# Recognition of bacterial TsaE by a nanobody

The target was the bacterial tRNA threonylcarbamoyladenosine biosynthesis protein TsaE.

Target sequence: MDSFDVTSTGPEETGRIASILAESLRAGDVILLRGALAAGKTTFVKGVAAALGSVDTVTSPTYMLAQFYRSESAPILHMDAYRLTGVAEYRDLGLEDYLADSITLIEWGEKLADDFPCHLTIDFRAGAADPDHRTLSFASSCDRWISILPLLRAGVTLEVA

Starting nanobody, numbered sequentially along its chain: EVQLVESGGGVVQPGGSLRLSCAASGFTISDYAMYWYRQAAGIERELIASILWNGWTFYVDSVKGRFTISRDNSENTMYLQMNSLRAEDTGLYYCAKEKGDVDIIGRGPEEYAYWGQGTLVTVSS

The predicted pose of the binder on its target:
């Protein structure tokens, strides 16, 4: 398990952090987004989509469960697992045939973690000193993400200045 | 003006086949996600098949392997090929277009789509 934390001072910084991660994303990647309501998860997805050249409007997929966005790279699958009753309902969506060809981001995705053995988790927490700030915790035990996390940390650290 | 016109419904015996058509106007069909829904008597409309801008297709389990969604971009028309029809496939079939939001998979509310009038499919002996 490798991990690191970074502080975001607001939506613009969350978007910049997302754009740095996006440089390393490829088809087959799965990212699970965890955190309270309004913690910045959808803002992060907007940042990834914009960095990958998407022209689609990114909105929370709470009512539709899953949305695809066009991108200059692989299609972006954006899910919200908040309303799913369980893993069986996810499997009924029929998405498994396309995961290898998609960059997948799942809000409230911890319920589905066992179905994605190689994933990155991003946990969004309120900042200790400033409630308008967020701590984003990046963690994975998958070899792909362990190799990427140092590059992401270095890129995000340069943006702090 | 977005318009969708379904056709091709009819009466067919169990095990038979039908091809439904959805003629679209007012937009380019290949730029959007398109859907087939069906509505049996006393039941809410259910999504049964989807086709995305990139040609990816999705089906519910009850029709997977029997139904095929496709489109002809030169005719601006979507199709649903229905094979091995069963009595439970009886219903009113609607095509739908997303309302300019991102492509939708799963259980979308009706306000997220433009709808046609539907075409009736009856599977009976």
């Amino acid at each position: 398990m490798d991990s690191f934390d970074v502080t975001s001072t607001g939506p613009e910084e969350t978007g910049r952090i997302a754009s740095i991660l996006a440089e390393s994303l490829r088809a087959g990647d799965v990212i699970l987004l965890r955190g309270a309501l309004a913690a910045g998860k959808t803002t992060f997805v907007k940042g990834v989509a914009a960095a990958l050249g998407s022209v689609d409007t990114v909105t929370s997929p709470t009512y539709m469960l899953a949305q695809f966005y066009r991108s200059e790279s692989a299609p972006i699958l954006h899910m919200d697992a908040y309303r799913l009753t369980g893993v069986a309902e996810y499997r009924d969506l029929g998405l498994e045939d396309y995961l290898a060809d998609s960059i997948t981001l799942i809000e409230w995705g911890e319920k589905l973690a066992d179905d994605f053995p190689c994933h990155l988790t991003i946990d969004f927490r309120a900042g200790a000193a400033d409630p308008d700030h967020r701590t984003l915790s990046f963690a994975s035990s998958c070899d792909r993400w362990i190799s990427i996390l140092p590059l992401l940390r270095a890129g995000v650290t340069l943006e702090v200045a | 003006e977005v318009q969708l016109v379904e056709s091709g419904g009819g009466v067919v015996q169990p095990g038979g086949s039908l091809r439904l058509s959805c003629a679209a106007s007012g937009f380019t069909i290949s730029d959007y996600a398109m859907y087939w829904y069906r509505q049996a008597a006393g039941i809410e409309r259910e999504l049964i098949a989807s086709i995305l801008w990139n040609g990816w297709t999705f089906y519910v389990d009850s029709v997977k392997g029997r139904f095929t969604i496709s489109r002809d971009n030169s005719e601006n028309t979507m199709y649903l090929q229905m094979n091995s029809l069963r009595a439970e496939d009886t219903g009113l079939y609607y095509c739908a277009k997303e309302k300019g939001d991102v492509d939708i998979i799963g259980r979308g509310p009706e306000e997220y789509a433009y709808w046609g009038q539907g075409t009736l499919v009856t599977v009976s002996s």

All structures and binding effects described here were computed, and none was measured in an experiment.

## CDR2 and the surface around target F68 and P75

The first step was N54E, and this variant, set against the starting design, was predicted to be a far weaker binder. N54, in the binder's CDR2 loop, had only grazed target P75, and the glutamate variant could not be placed reliably on the target. So light a contact did not explain so large a loss. The starting design remained the running best.

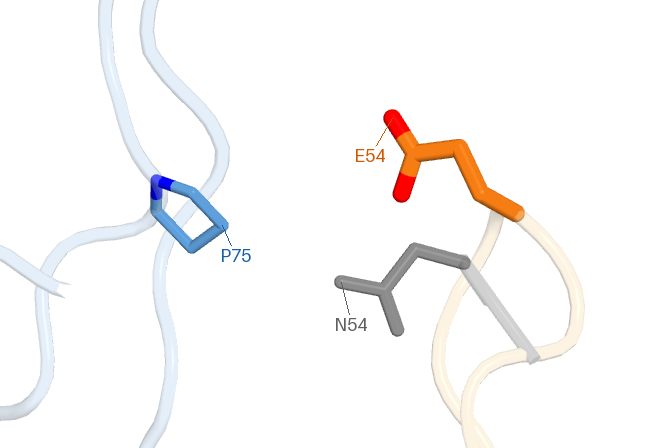
N54E beside target P75, with the old side chain in gray, the new one in orange and the target in blue. In every panel, a dashed line is a polar contact in that particular model; the text goes by what most predictions agree on, which may be fewer bonds.

For W56K, also in CDR2, predicted affinity was far lower than that of the running best. The tryptophan had rested against target F68, P75, Y98 and D101, whereas the lysine variant gave no dependable model of the complex. A broad indole ring probably suited this largely aromatic patch better than a narrow, charged chain.

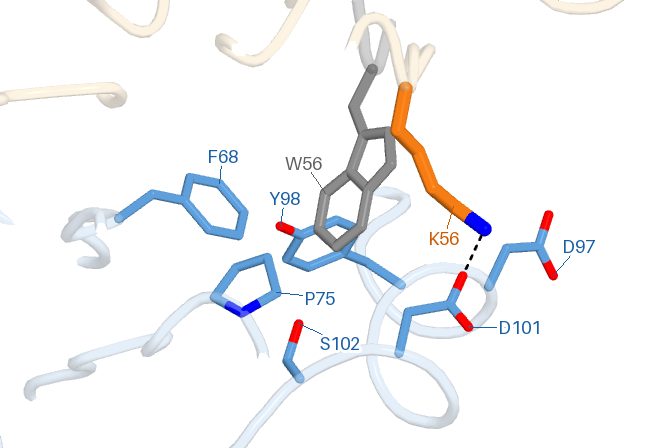
W56K among target F68, P75, D97, Y98, D101 and S102.

In comparison to the running best, the binder carrying W53Q showed a large loss of computed affinity. W53 had lain along target F68, Y69 and R70, and with glutamine the binding mode became uncertain. Tryptophan can pack against both aromatic rings and arginine, and a small polar amide was presumably a poor replacement for that surface.

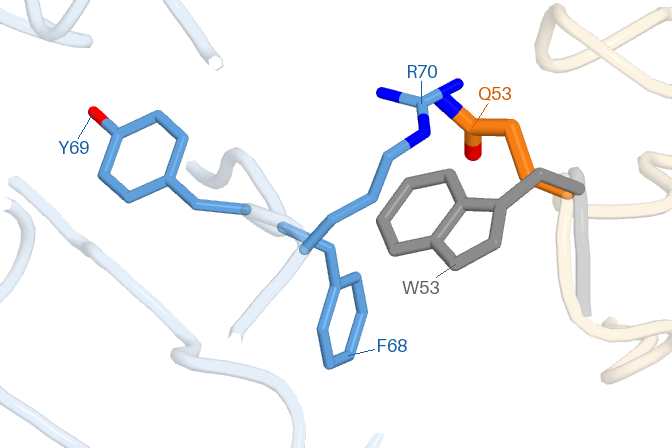
W53Q laid onto the earlier design's pose, with target F68, Y69 and R70.

The N54D variant was modelled as a far weaker binder than the running best. Asparagine's glancing contact with target P75 gave way to a complex with no reliable geometry. Since aspartate is nearly the same size as asparagine, the negative charge it shares with glutamate was the likelier problem, although the contacts did not establish this. None of these substitutions was kept.

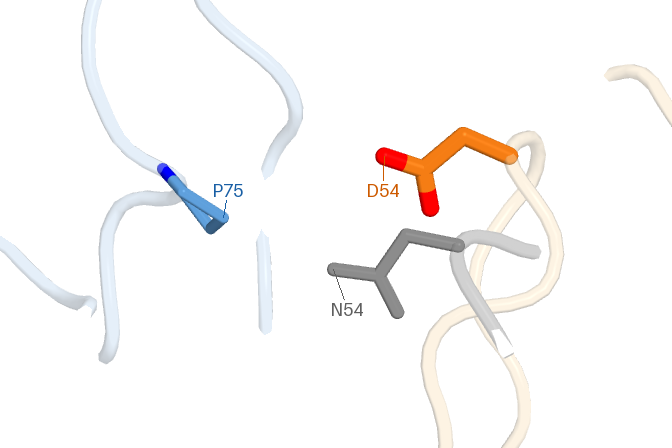
N54D beside target P75.

## CDR3 along the target strand at A66 to F68

The D103A variant, set against the running best, was predicted to bind far more strongly. D103, in the binder's CDR3, had only brushed target A66, Q67 and F68, but A103 formed a hydrogen bond between its own backbone and that of F68. Binder F58 also gained contact with target G94, and binder P109 with target M64.

Removing a carboxylate, which is costly to strip of water, may have let the loop settle against the target strand. D103A was carried forward.

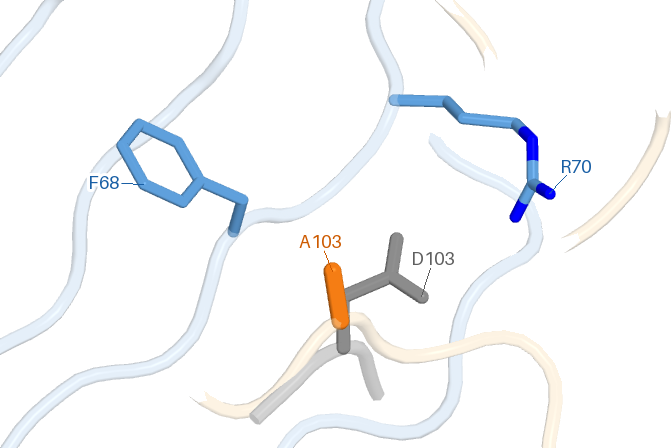
D103A with target F68 and R70.

With A103L at the same position, expected affinity was lower than that of the new running best. Leucine leaned against target F68, but the backbone hydrogen bond was gone. The larger side chain may have held the two main chains apart, at a cost that its packing did not repay. Alanine stayed.

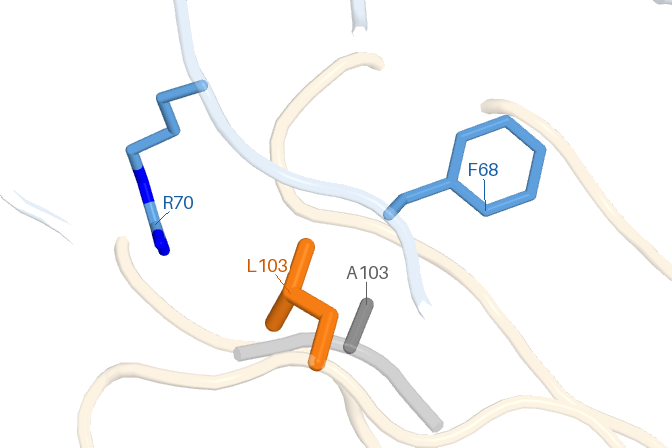
A103L with target F68 and R70.

In comparison to the running best, the binder carrying G106V showed a predicted loss of affinity. This CDR3 glycine had skimmed target M64, L65 and L93. Valine packed against L93, but backbone hydrogen bonds were lost between binder I105 and target A66 and between binder D101 and target R70.

Binder D101 also ceased to lie near the like-charged target D56, a relief that was apparently insufficient. The branched side chain probably disturbed a loop shape that glycine allowed, and G106 was retained.

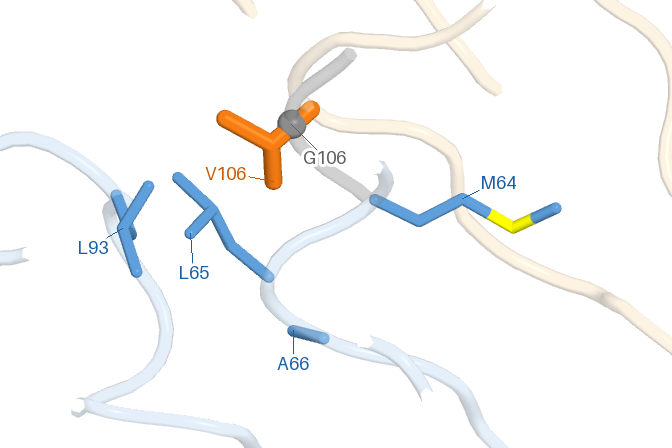
G106V with target M64, L65, A66 and L93.

## CDR2 and the patch around target Y98

The W56N variant was computed to be a far weaker binder than the running best. Where tryptophan had spanned target F68, P75, Y98 and D101, asparagine yielded no trustworthy placement. Because asparagine is neutral, this step suggested that losing the large ring was damaging even without the introduction of a charge.

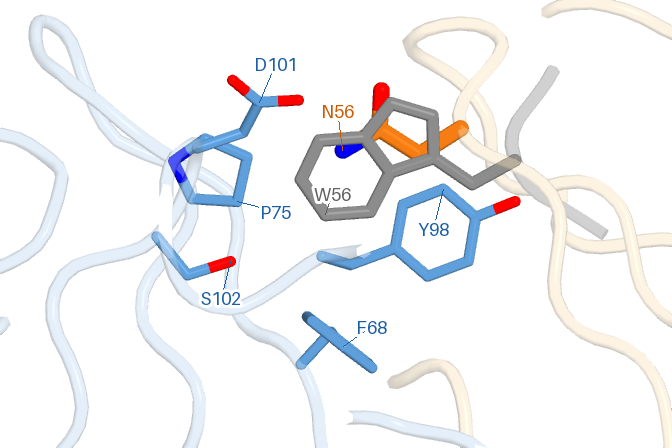
W56N among target F68, P75, Y98, D101 and S102.

The F58I variant, set against the running best, was a stronger binder in the prediction. At this CDR2 position, isoleucine met the same target residues as phenylalanine had: F68, G94, L95 and Y98. Elsewhere, binder framework residue K64 gained a salt bridge to target D97, and binder R107 made a main-chain hydrogen bond with target M64, while binder P109 lost its packing against M64.

The smaller side chain, still hydrophobic, may have let the binder seat itself more favorably. F58I joined D103A in the running best.

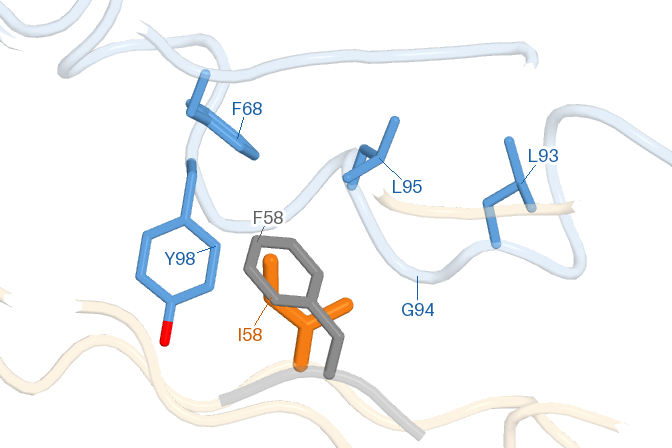
F58I with target F68, L93, G94, L95 and Y98.

For W56K on this new background, modelled affinity was far lower than that of the running best. Lysine kept contact with target Y98 and formed a salt bridge to target D101, but it gave up F68 and P75. The ion pair apparently could not compensate for the lost nonpolar packing.

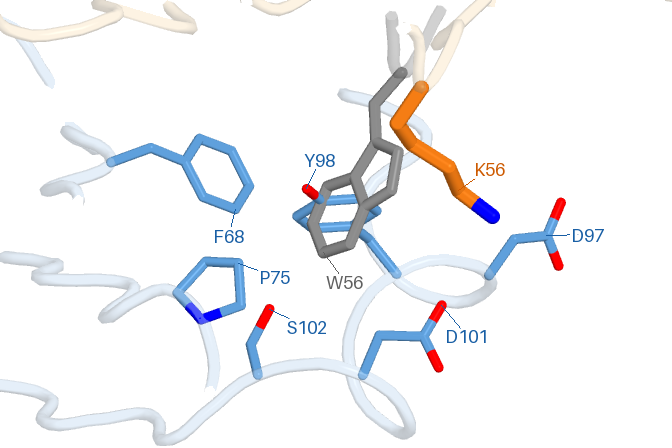
W56K with target F68, P75, D97, Y98, D101 and S102.

## CDR3 and the target loop at Y63 and M64

In comparison to the running best, the binder carrying P109I showed essentially no change in predicted affinity. Proline and isoleucine both lay at the fringe of target M64, so the new hydrophobic side chain found little to engage. The substitution was not adopted.

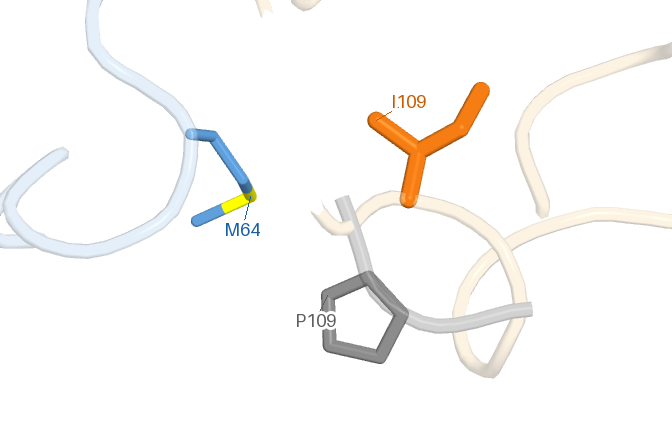
P109I beside target M64, with the old binder laid onto the new pose.

The G108M variant was predicted to be a stronger binder than the running best. Glycine had lightly touched target Y63 and M64, and methionine made no persistent contact with the target. Its neighbors gained packing, however: binder R107 against target Y63, and binder P109 against target M64. The benefit therefore seemed indirect, perhaps because replacing a flexible glycine steadied this stretch of CDR3. G108M was carried forward.

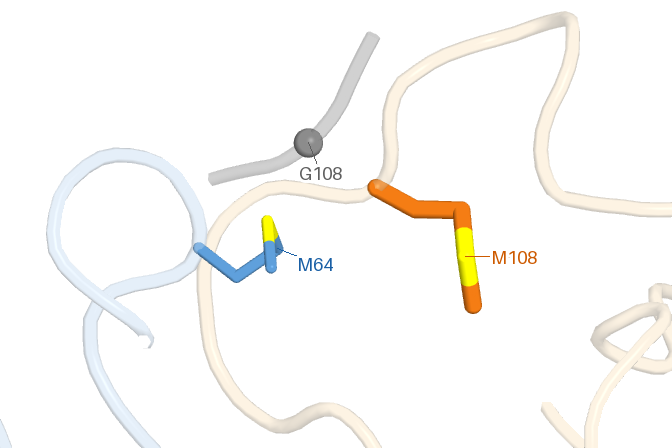
G108M near target M64.

## CDR2 and the target segment from D92 to D101

The Y59P variant, set against the running best, was computed to be a roughly equivalent binder. Binder Y59 had grazed target D92, L93 and G94, and proline stayed in faint contact with the latter two. Binder I105 lost its packing against target L95 without evident cost. The tyrosine ring appeared to contribute little, and the running best was unchanged.

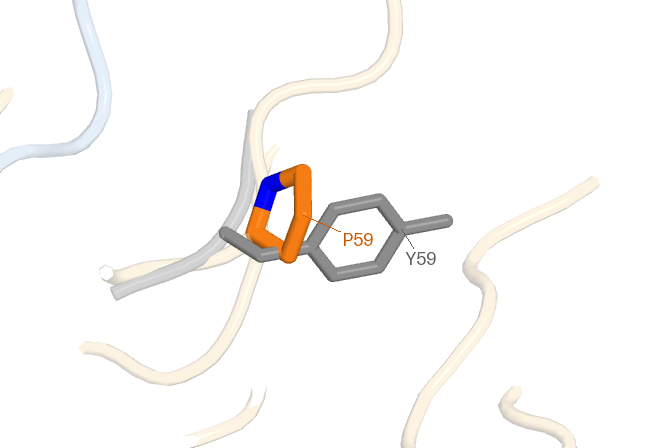
Y59P, with no target residue close enough to be drawn.

When W56K was made with M108 in place, predicted affinity was far lower than that of the running best. Lysine again touched target Y98 and paired with target D101 at the expense of F68 and P75. Binder I58 also lost contact with target G94. The gains made elsewhere had evidently not made the tryptophan dispensable.

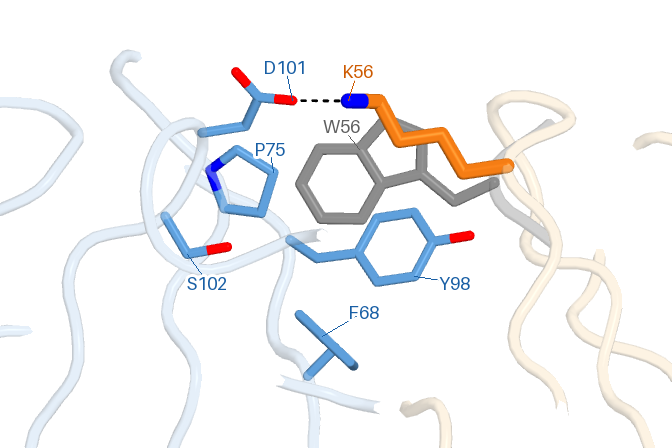
W56K among target F68, P75, Y98, D101 and S102.

In comparison to the running best, the binder carrying W56M showed a large loss of modelled affinity. Methionine preserved the contacts with target F68 and Y98, but not those with P75 and D101. Binder I58 lost target G94, while binder K64 came to rest against that glycine and hydrogen-bonded to its backbone. Hydrophobicity alone thus seemed insufficient, and every replacement tried here pointed to a need for the breadth of the indole.

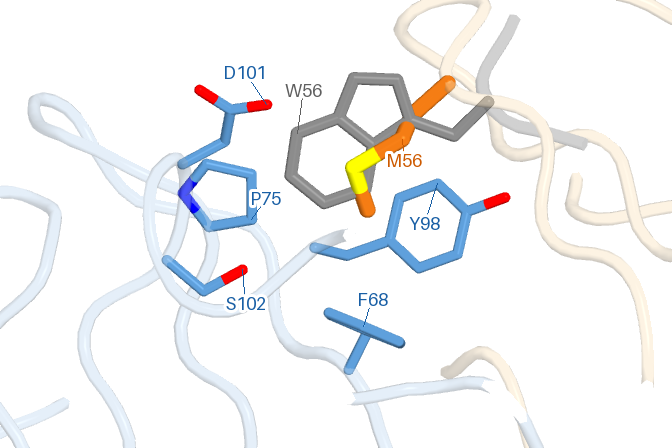
W56M among target F68, P75, Y98, D101 and S102.

## The interface as a whole

The best design overall carried F58I/D103A/G108M. Its interface was modelled with confidence, and it was predicted to bind far more strongly than the starting design.

Final sequence: EVQLVESGGGVVQPGGSLRLSCAASGFTISDYAMYWYRQAAGIERELIASILWNGWTIYVDSVKGRFTISRDNSENTMYLQMNSLRAEDTGLYYCAKEKGDVAIIGRMPEEYAYWGQGTLVTVSS

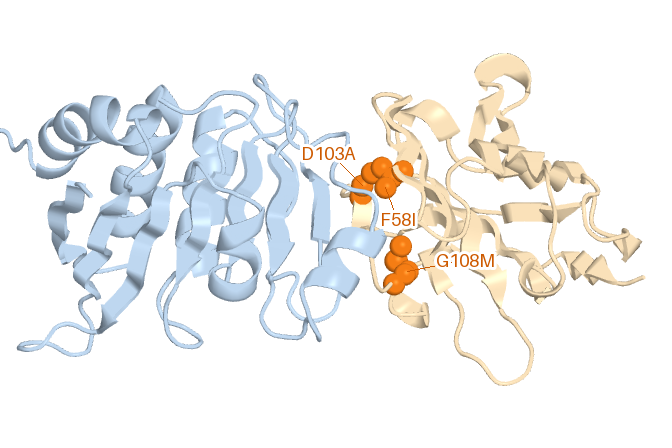
The whole final complex, with the target in pale blue, the binder in pale orange and the F58I/D103A/G108M side chains as orange spheres.

The predictions favored a binder that surrounded target F68 with hydrophobic CDR2 side chains: L52, tryptophans at 53 and 56, and isoleucine in preference to phenylalanine at 58. In CDR3, they favored backbone pairing of binder A103 and I105 with target F68 and A66, supported by a small side chain at 103 and glycine at 106. Methionine was preferred to glycine at 108, where the flanking R107 and P109 covered target Y63 and M64. Salt bridges joined binder R107 to target E89 and binder K64 to target D97, although neither binder residue was varied.

Binder positions 59 and 109 each tolerated the one substitution tried. The changes to avoid, by these predictions, were an acidic residue at 54, aspartate or a bulky leucine at 103, valine at 106, and the exchange of either CDR2 tryptophan for a smaller side chain, even one that offered a salt bridge.